# Reading an antibody interface with a bacterial nuclease, edit by edit

The target is a bacterial Phage-Barnase-EndoU-ColicinE5/D-RelE like nuclease 2 domain-containing protein, or possibly one domain of it: MDTVISVDGVPIRLTEERWFHIVENLDDMAGHYDDVLETVADPDLVLPGYRGSLIAVRNYGRKRYLFAIYRQVSCDDGFVITAYFDSKINRKRAIWKKT

The starting binder is an antibody Fv: VH: QVQLQESGPGLVKPSETLSLTCTVSGGSISNRNYYWGWIRQPPGKGLEWIGSINYSGITDYNPSLKSRVTISVDTSKNQFSLKMNSMTAADTAVYYCARTPEETESSSSRSNGNAFDYWGQGTLVTVSS VL: QSALTQPPSVSGAPGQRVAISCTGSSAKIGPGTEVHWYQQLPRTAPKLLIYGNSNRPSGVPDRFSGSQSGTSASLVITGLQPEDEADYFCQSFDIKLQSEVFGTGTKVTVL

In silico complex, binder last:
Amino acid sequence: MDTVISVDGVPIRLTEERWFHIVENLDDMAGHYDDVLETVADPDLVLPGYRGSLIAVRNYGRKRYLFAIYRQVSCDDGFVITAYFDSKINRKRAIWKKT
Amino acid sequence: QVQLQESGPGLVKPSETLSLTCTVSGGSISNRNYYWGWIRQPPGKGLEWIGSINYSGITDYNPSLKSRVTISVDTSKNQFSLKMNSMTAADTAVYYCARTPEETESSSSRSNGNAFDYWGQGTLVTVSS
Amino acid sequence: QSALTQPPSVSGAPGQRVAISCTGSSAKIGPGTEVHWYQQLPRTAPKLLIYGNSNRPSGVPDRFSGSQSGTSASLVITGLQPEDEADYFCQSFDIKLQSEVFGTGTKVTVL
Repeated sequence: MDTVISVDGVPIRLTEERWFHIVENLDDMAGHYDDVLETVADPDLVLPGYRGSLIAVRNYGRKRYLFAIYRQVSCDDGFVITAYFDSKINRKRAIWKKT
Repeated sequence: QVQLQESGPGLVKPSETLSLTCTVSGGSISNRNYYWGWIRQPPGKGLEWIGSINYSGITDYNPSLKSRVTISVDTSKNQFSLKMNSMTAADTAVYYCARTPEETESSSSRSNGNAFDYWGQGTLVTVSS
Repeated sequence: QSALTQPPSVSGAPGQRVAISCTGSSAKIGPGTEVHWYQQLPRTAPKLLIYGNSNRPSGVPDRFSGSQSGTSASLVITGLQPEDEADYFCQSFDIKLQSEVFGTGTKVTVL
């Protein structure tokens, strides 16, 4: 289990159990464990997600954007729900952007 | 034991706003463990999720409907409501309210959603001039 | 709009077994996805039949069962009875759309 700090200063856990399910469900995620952590810690932008979750997005070139969905349970704890690559992004919905 | 009941007009003119209310009895909308949703079904067709809200006002919408939908909650009346602007004939449907539990961090490997365990009886809304 | 795919109809004689498939993209159904099933009797509201792939709420007969594998889920009715004649819908969560999604529905006919 590894932990990174979100753009809000909240520790976000990526558990081995969550990582296993990400790669099992989404074939193109294998080998990208550190990229998920990097995306949460240093995204290009953050979007609002379902039921108050957050979506960190980082550009990995050639229209591959990594989307890392996470939840902040408190100011001291959060966790990664899932992650995936996509070529489409709605920047207008961002609630945070890297300057 | 929880019961949900839709109320509102059964007829709406094109371009006007639909306004529906769901009254909850036998349970409380202030319960932090639940979201409260709206689902619709055009006659003879399938189900479409419209959106959901919890006691604190955290709200989610179907992306295809989001631009014209507002869901609100009134915990003092134990009610939640749907407004849908710019109604057309394609919006003719039975509208249901329903309850869905809050998802926990460890309940599923990747899902944030959950089942709708209690439903209202539904109310037919017809869009006609 | 984006729906899970179900067969439009299935049929069987009383006592037989019928199965209803529910399929979608990996964003809608995959390993670890929870799929839920609803029964809708004529002119009534949907009723939760199966949740979390395979769990039956209290009061649902054990002749109803569910499963999920790959990008597909299945509802099985054994010992088919006349009162099982209804529409059946699956539901999951689409992780890319961040939206609840329902299946297209299956009419079960008892011959």

The site centers on target Tyr50 and Arg51, where a strand meets a loop. It extends across the strand carrying Ile81 to Tyr84, and over to helix residues Arg18 and His21 and the following loop at Asn25.

All structures and outcomes here, including any effect on binding, come from computer prediction, with no laboratory measurement behind them. Numbering is sequential along each chain and follows no antibody scheme. Antibody residues are labelled heavy or light.

## Trial 1: heavy N112I and light K96L

Heavy Asn112, in CDR-H3, rests against target Tyr50 and Ile81, while light Lys96, in CDR-L3, lies along target Tyr84. Making both hydrophobic gives a design that ranks worse than the start, which remains the running best.

Heavy Ile112 keeps only Tyr50, and light Leu96 leaves Tyr84 and just grazes target Asp86. The antibody shifts, and light Pro31 loses a backbone hydrogen bond with target Asn25. The branched replacements probably fit less well, though either could be responsible.

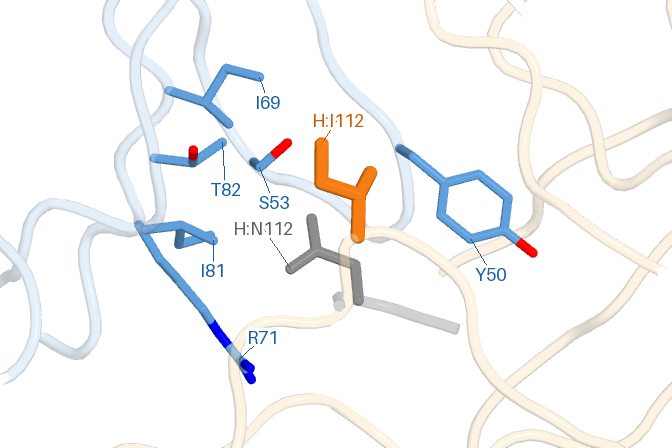
Heavy N112I near target Tyr50 and Ile81, with the old side chain gray, the new one orange and target residues blue. These views use one predicted model apiece and draw its polar contacts as dashes; a bond that most other predictions lack is treated as absent in the text.

## Trial 2: heavy R32S and heavy S109R

Heavy Arg32, in CDR-H1, has no consistent partner on the target. Heavy Ser109, in CDR-H3, touches target His21 and makes a backbone hydrogen bond with Arg18. This pair ranks better and becomes the running best.

Heavy Ser32 also stays off the target. Heavy Arg109 keeps the backbone bond but loses His21, and heavy Glu105 comes near the like charge of target Asp77. These contacts do not explain the gain.

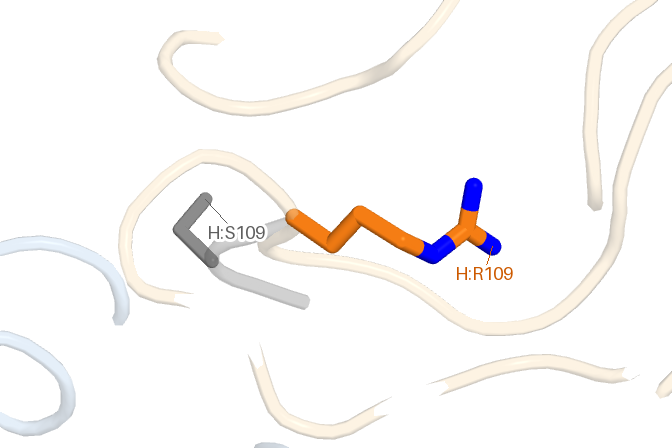
Heavy S109R, with the old binder overlaid on the new pose and no target residue near enough to draw.

## Trial 3: light K28Q and light P31L

Both edits fall in CDR-L1, where light Lys28 makes no lasting contact and light Pro31 sits against target Glu24 and Asn25. The variant ranks better than the running best, so both are carried forward.

Light Gln28 remains outside the interface. Light Leu31 now reaches target Leu26 and Tyr84, and light Ile95 picks up target Ile69. Leucine suits that aliphatic and aromatic patch, making it the likelier contributor, although the edits are not tested separately.

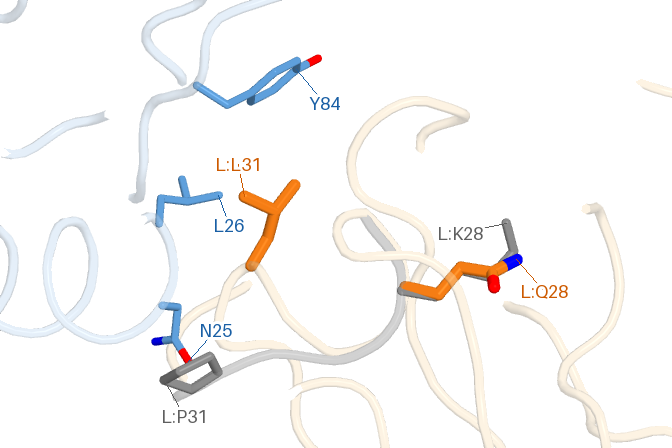
Light P31L and K28Q with target Asn25, Leu26 and Tyr84, the old binder overlaid on the new pose.

## Trial 4: light L31D and light I95F

Aspartate replaces light Leu31 beside target Leu26 and Tyr84. Phenylalanine replaces light Ile95, a CDR-L3 residue touching target Ile69, Thr82 and Tyr84. The result ranks far worse, and neither edit is kept.

The antibody adopts a different pose. Light Asp31 makes a backbone hydrogen bond with target Arg93, and light Phe95 meets target Pro48, Gly49, Tyr50 and Arg93. A carboxylate may be costly to bury on the Leu26 patch, or the larger ring may not fit where isoleucine did.

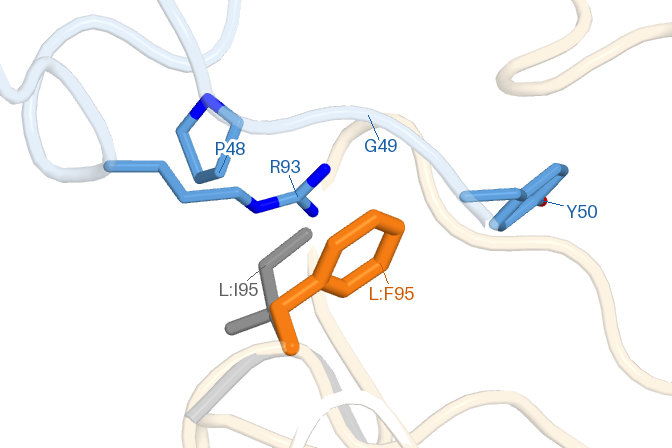
Light I95F with target Pro48, Gly49, Tyr50 and Arg93, the old binder overlaid on the new pose.

## Trial 5: heavy D60N and heavy T100I

Heavy Asp60, in CDR-H2, lies against target Tyr50 and hydrogen bonds to the backbone of Arg51. Heavy Thr100, in CDR-H3, only brushes that arginine. Against the running best, the pair ranks far worse.

The contacts change too little to explain this. Heavy Asn60 keeps the hydrogen bond and touches both Tyr50 and Arg51, heavy Ile100 stays marginal, and heavy Ile58 loses Arg51. Removing a negative charge near the arginine could matter, but so could the CDR-H3 edit.

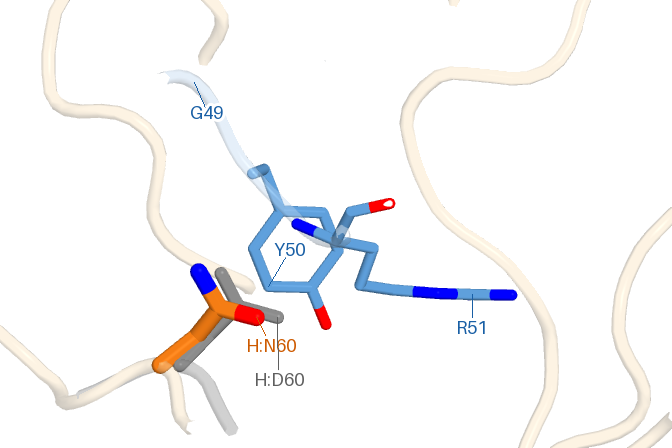
Heavy D60N beside target Gly49, Tyr50 and Arg51.

## Trial 6: heavy E103G and light L31F

Heavy Glu103, in CDR-H3, skims target Arg51, and light Leu31 covers target Leu26 and Tyr84. With glycine and phenylalanine in their places, the design ranks about the same, and the running best stands.

Light Phe31 holds the same patch and adds target Thr82. Heavy Gly103 has no stable contact, while heavy Glu105 switches its salt bridge from target Arg13 to Arg71 and leaves Asp77. The patch seems to accept a ring without clearly rewarding the extra bulk.

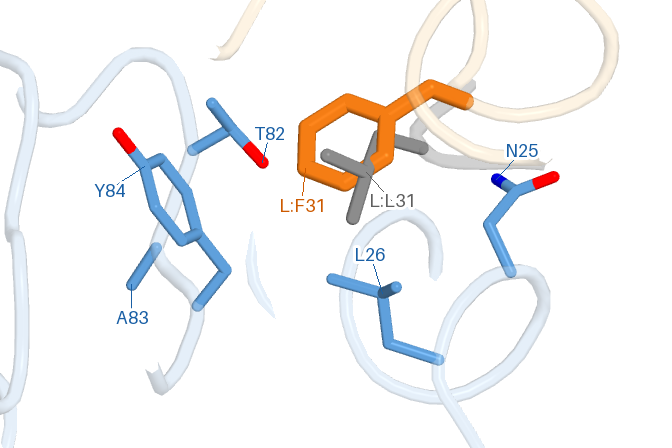
Light L31F beside target Leu26, Thr82 and Tyr84.

## Trial 7: heavy I58L and light L31R

Heavy Ile58, in CDR-H2, leans on target Arg51 and becomes leucine. Light Leu31, on target Leu26 and Tyr84, becomes arginine. This design ranks better and takes over as the running best.

Heavy Leu58 still meets Arg51. Light Arg31 keeps Leu26 and Tyr84 while adding a salt bridge to target Asp28 and a backbone hydrogen bond with Thr82. In the framework, light Gln68 and Gly70 gain hydrogen bonds with target Asn25, although light Ile95 loses target Ile69.

Arginine plausibly does double duty, with its hydrocarbon stem covering the patch and its charged tip reaching the acid. A contribution from heavy Leu58 cannot be excluded.

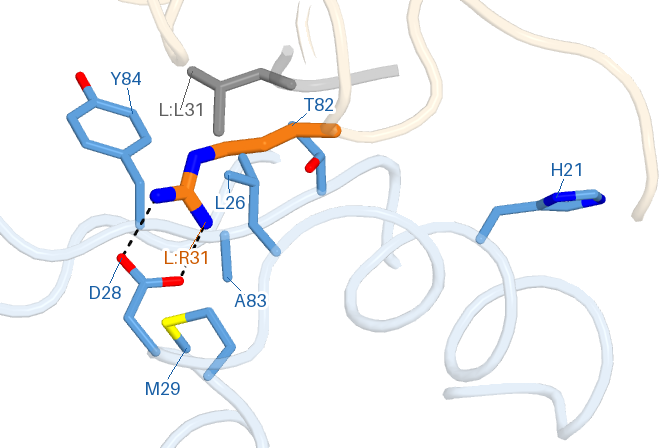
Light L31R among target Leu26, Asp28, Thr82 and Tyr84.

## Trial 8: heavy L58P and light Q98D

Heavy Leu58 contacts target Arg51. Light Gln98, in CDR-L3, nestles against target Tyr50 and Ile55 and hydrogen bonds to the Tyr50 backbone. The edited design ranks far worse and is dropped.

The prediction settles on no reliable pose, so new contacts cannot be read. On general grounds, proline could distort CDR-H2, and aspartate is shorter than glutamine and lacks its side-chain hydrogen bond donor.

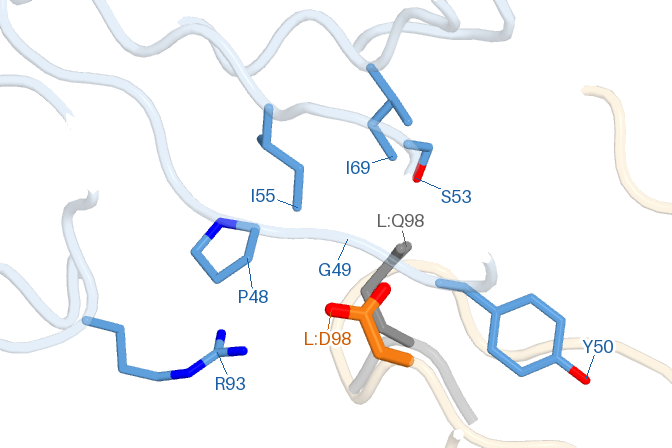
Light Q98D near target Tyr50 and Ile55, the variant overlaid on the earlier design's pose.

## Trial 9: heavy L58F and light G32T

Here heavy Leu58, next to target Arg51, becomes aromatic. Light Gly32, in CDR-L1 at the fringe of target Arg18 and His21, gains a side chain. The variant ranks roughly level with the running best and is not carried forward.

Heavy Phe58 touches target Arg51 and Gly52. Light Thr32 meets target His21, Ile22 and Thr82, hydrogen bonding to the last. However, light Arg31 gives up Thr82 and Tyr84, and light Gln68 loses target Asn25. The gains and losses may simply cancel.

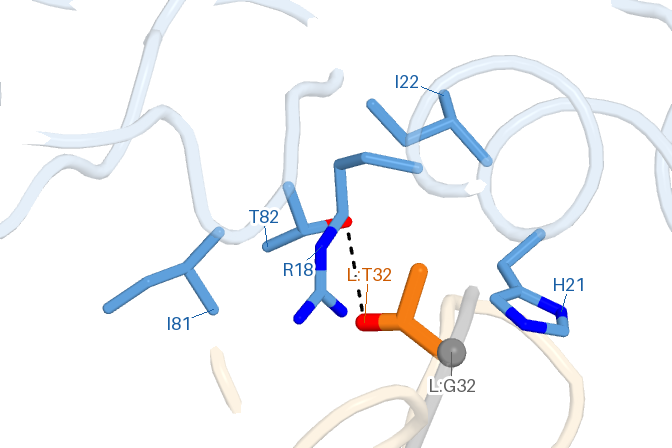
Light G32T beside target His21, Ile22 and Thr82.

## Trial 10: heavy S111M and light K96M

Heavy Ser111, in CDR-H3, scarcely reaches target Ile81. In the running best, light Lys96 lies on target Tyr84 and forms a salt bridge with Asp86. Methionine at both positions ranks far worse.

Heavy Met111 contacts target Ile81 and Thr82. Light Met96 still touches Tyr84 and Asp86 but cannot form the salt bridge. The pose shifts, and the light chain loses its hydrogen bonds with target Thr82 and Asn25. Added packing apparently fails to repay the lost polar contacts.

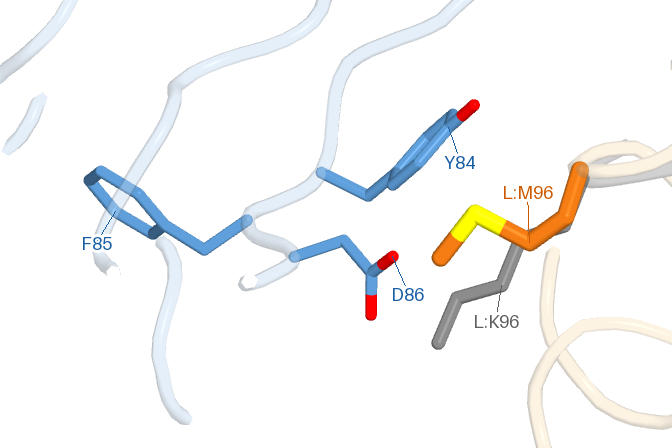
Light K96M beside target Tyr84, Phe85 and Asp86.

## Trial 11: heavy S111L and light K96I

Branched side chains now replace heavy Ser111, near target Ile81, and light Lys96, the partner of target Tyr84 and Asp86. This pair also ranks far worse than the running best.

Heavy Leu111 reaches target Ile81 and Thr82, while light Ile96 retains only Tyr84. Light Arg31 loses its bonds with target Asp28 and Thr82, and light Gln68 loses target Asn25. Every replacement of light Lys96 so far accompanies a decline, suggesting that lysine matters there. None is isolated, though, and bulk at heavy 111 could itself disturb the contacts around Thr82.

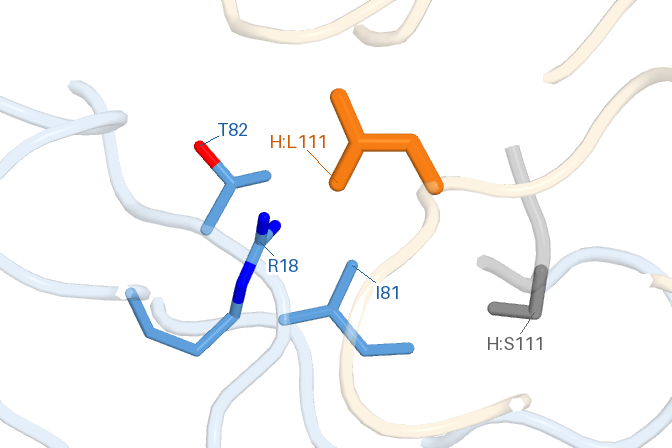
Heavy S111L with target Arg18, Ile81 and Thr82, the old binder overlaid on the new pose.

## Trial 12: heavy Y35G and light R31K

Heavy Tyr35, in CDR-H1, presses against target Arg51, and light Arg31 engages target Leu26, Asp28, Thr82 and Tyr84. Changed to glycine and lysine, they give a design that ranks far worse.

Heavy Gly35 no longer holds Arg51, and light Lys31 keeps only Leu26. Positive charge alone may not substitute for arginine's longer reach and flat, hydrogen bonding tip. Losing the tyrosine ring could equally account for much of the drop.

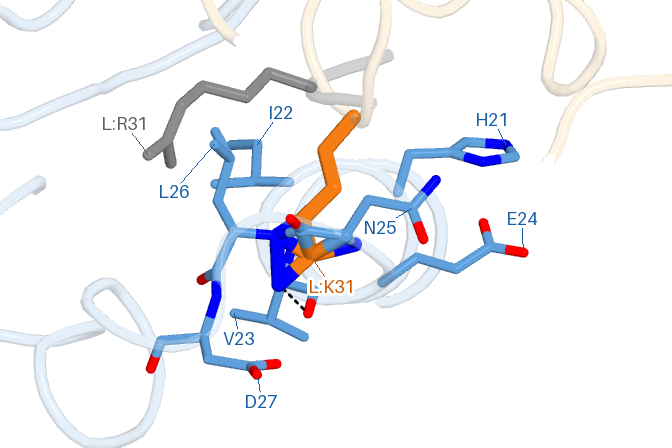
Light R31K near target His21, Asn25 and Leu26.

## Trial 13: heavy D60F and light F93G

Heavy Asp60 and CDR-L3's light Phe93 both border target Tyr50, and the aspartate also bonds to the target's Arg51 backbone. The variant ranks far worse, leaving the running best unchanged.

Heavy Phe60 touches Arg51 without that hydrogen bond, and light Gly93 hardly reaches Tyr50. As the antibody shifts, heavy Trp49 loses Tyr50 and heavy Leu58 loses Arg51. The likely cause is a dismantled pocket around Tyr50, which a new salt bridge from heavy Glu102 to target Arg71 does not offset.

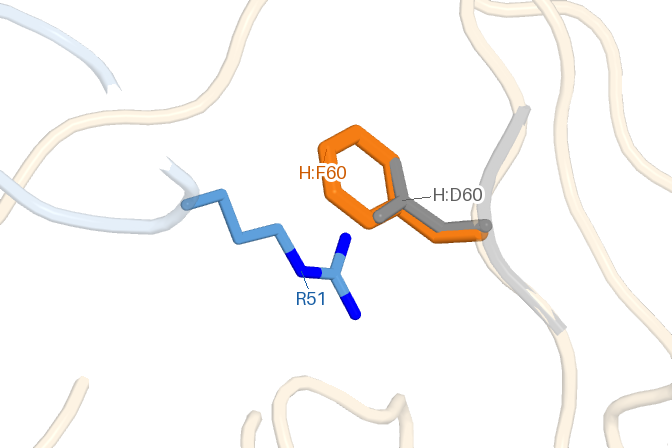
Heavy D60F with target Arg51, the old binder overlaid on the new pose.

## Trial 14: heavy R109S and light R31P

Both edits restore starting residues. Heavy Arg109 by now has no regular target contact, whereas light Arg31 spans target Leu26, Asp28, Thr82 and Tyr84. The double reversion ranks far worse than the running best.

Heavy Ser109 regains its backbone bond with target Arg18, and light Pro31 returns to target Glu24 and Asn25. In the shifted pose, light Ser26 bonds with Asn25, but light Gln68 and Gly70 let go of it. Losing light Arg31 is the most visible explanation, although the heavy edit also undoes part of trial 2.

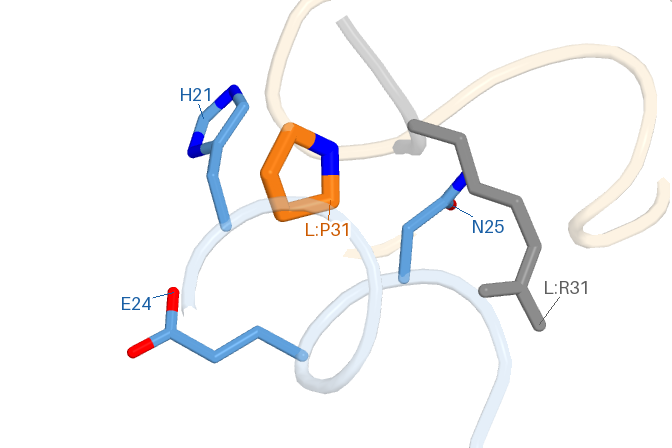
Light R31P with target His21, Glu24 and Asn25, the old binder overlaid on the new pose.

## Trial 15: heavy D60H and light E100R

Both of these acids sit against target Tyr50. Heavy Asp60 bonds to the target's Arg51 backbone, and light Glu100, in CDR-L3, hydrogen bonds to Tyr50 itself. With histidine and arginine instead, the design ranks far worse.

No dependable pose emerges, so there are no contacts to interpret. Larger side chains and a reversed charge would plausibly crowd Tyr50 and repel Arg51.

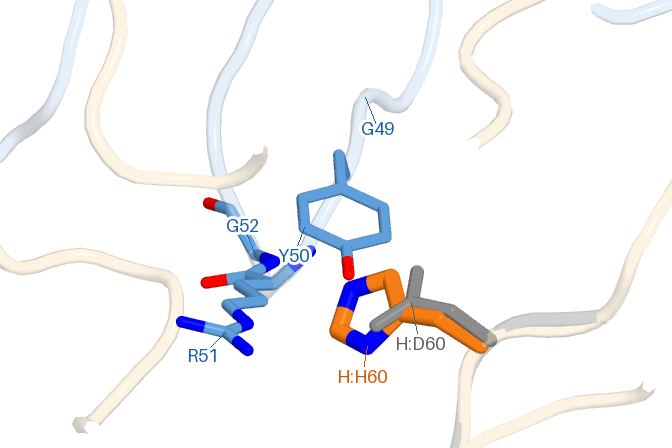
Heavy D60H near target Tyr50 and Arg51, the variant overlaid on the earlier design's pose.

## The final design and what this target wants

The overall best is the design from trial 7, which ranks far better than the start and has a confidently predicted interface. It carries heavy R32S, I58L and S109R with light K28Q and P31R.

Final sequence: VH: QVQLQESGPGLVKPSETLSLTCTVSGGSISNSNYYWGWIRQPPGKGLEWIGSINYSGLTDYNPSLKSRVTISVDTSKNQFSLKMNSMTAADTAVYYCARTPEETESSSRRSNGNAFDYWGQGTLVTVSS VL: QSALTQPPSVSGAPGQRVAISCTGSSAQIGRGTEVHWYQQLPRTAPKLLIYGNSNRPSGVPDRFSGSQSGTSASLVITGLQPEDEADYFCQSFDIKLQSEVFGTGTKVTVL

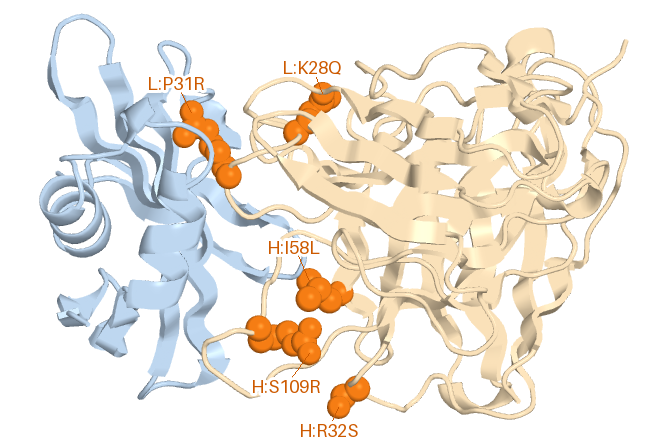
The final complex, with the target pale blue, the binder pale orange and side chains that differ from the start as orange spheres.

Because all edits come in pairs, preferences at single positions are inferences. The predictions favor enclosing target Tyr50 with the rings of heavy Trp49 and light Phe93, supported by hydrogen bonds from light Gln98 and Glu100. Beside target Arg51, they favor a small acid at heavy 60, tyrosine at heavy 35 and a hydrophobic side chain such as leucine at heavy 58.

Around target Tyr84, they favor long basic residues that combine packing with a salt bridge: light Arg31 across target Leu26 to Asp28, and light Lys96 to target Asp86. Light Ile95 and heavy Asn112 cover the target strand from Ile81 to Tyr84, while the light framework hydrogen bonds with target Asn25.

For predicted binding, avoid removing the acids or rings around target Tyr50 and Arg51, putting proline at heavy 58 or light 31, or placing an acid at light 31 or 98. Extra hydrophobic bulk at heavy 111 and light 96 is also disfavored when it costs existing salt bridges and hydrogen bonds.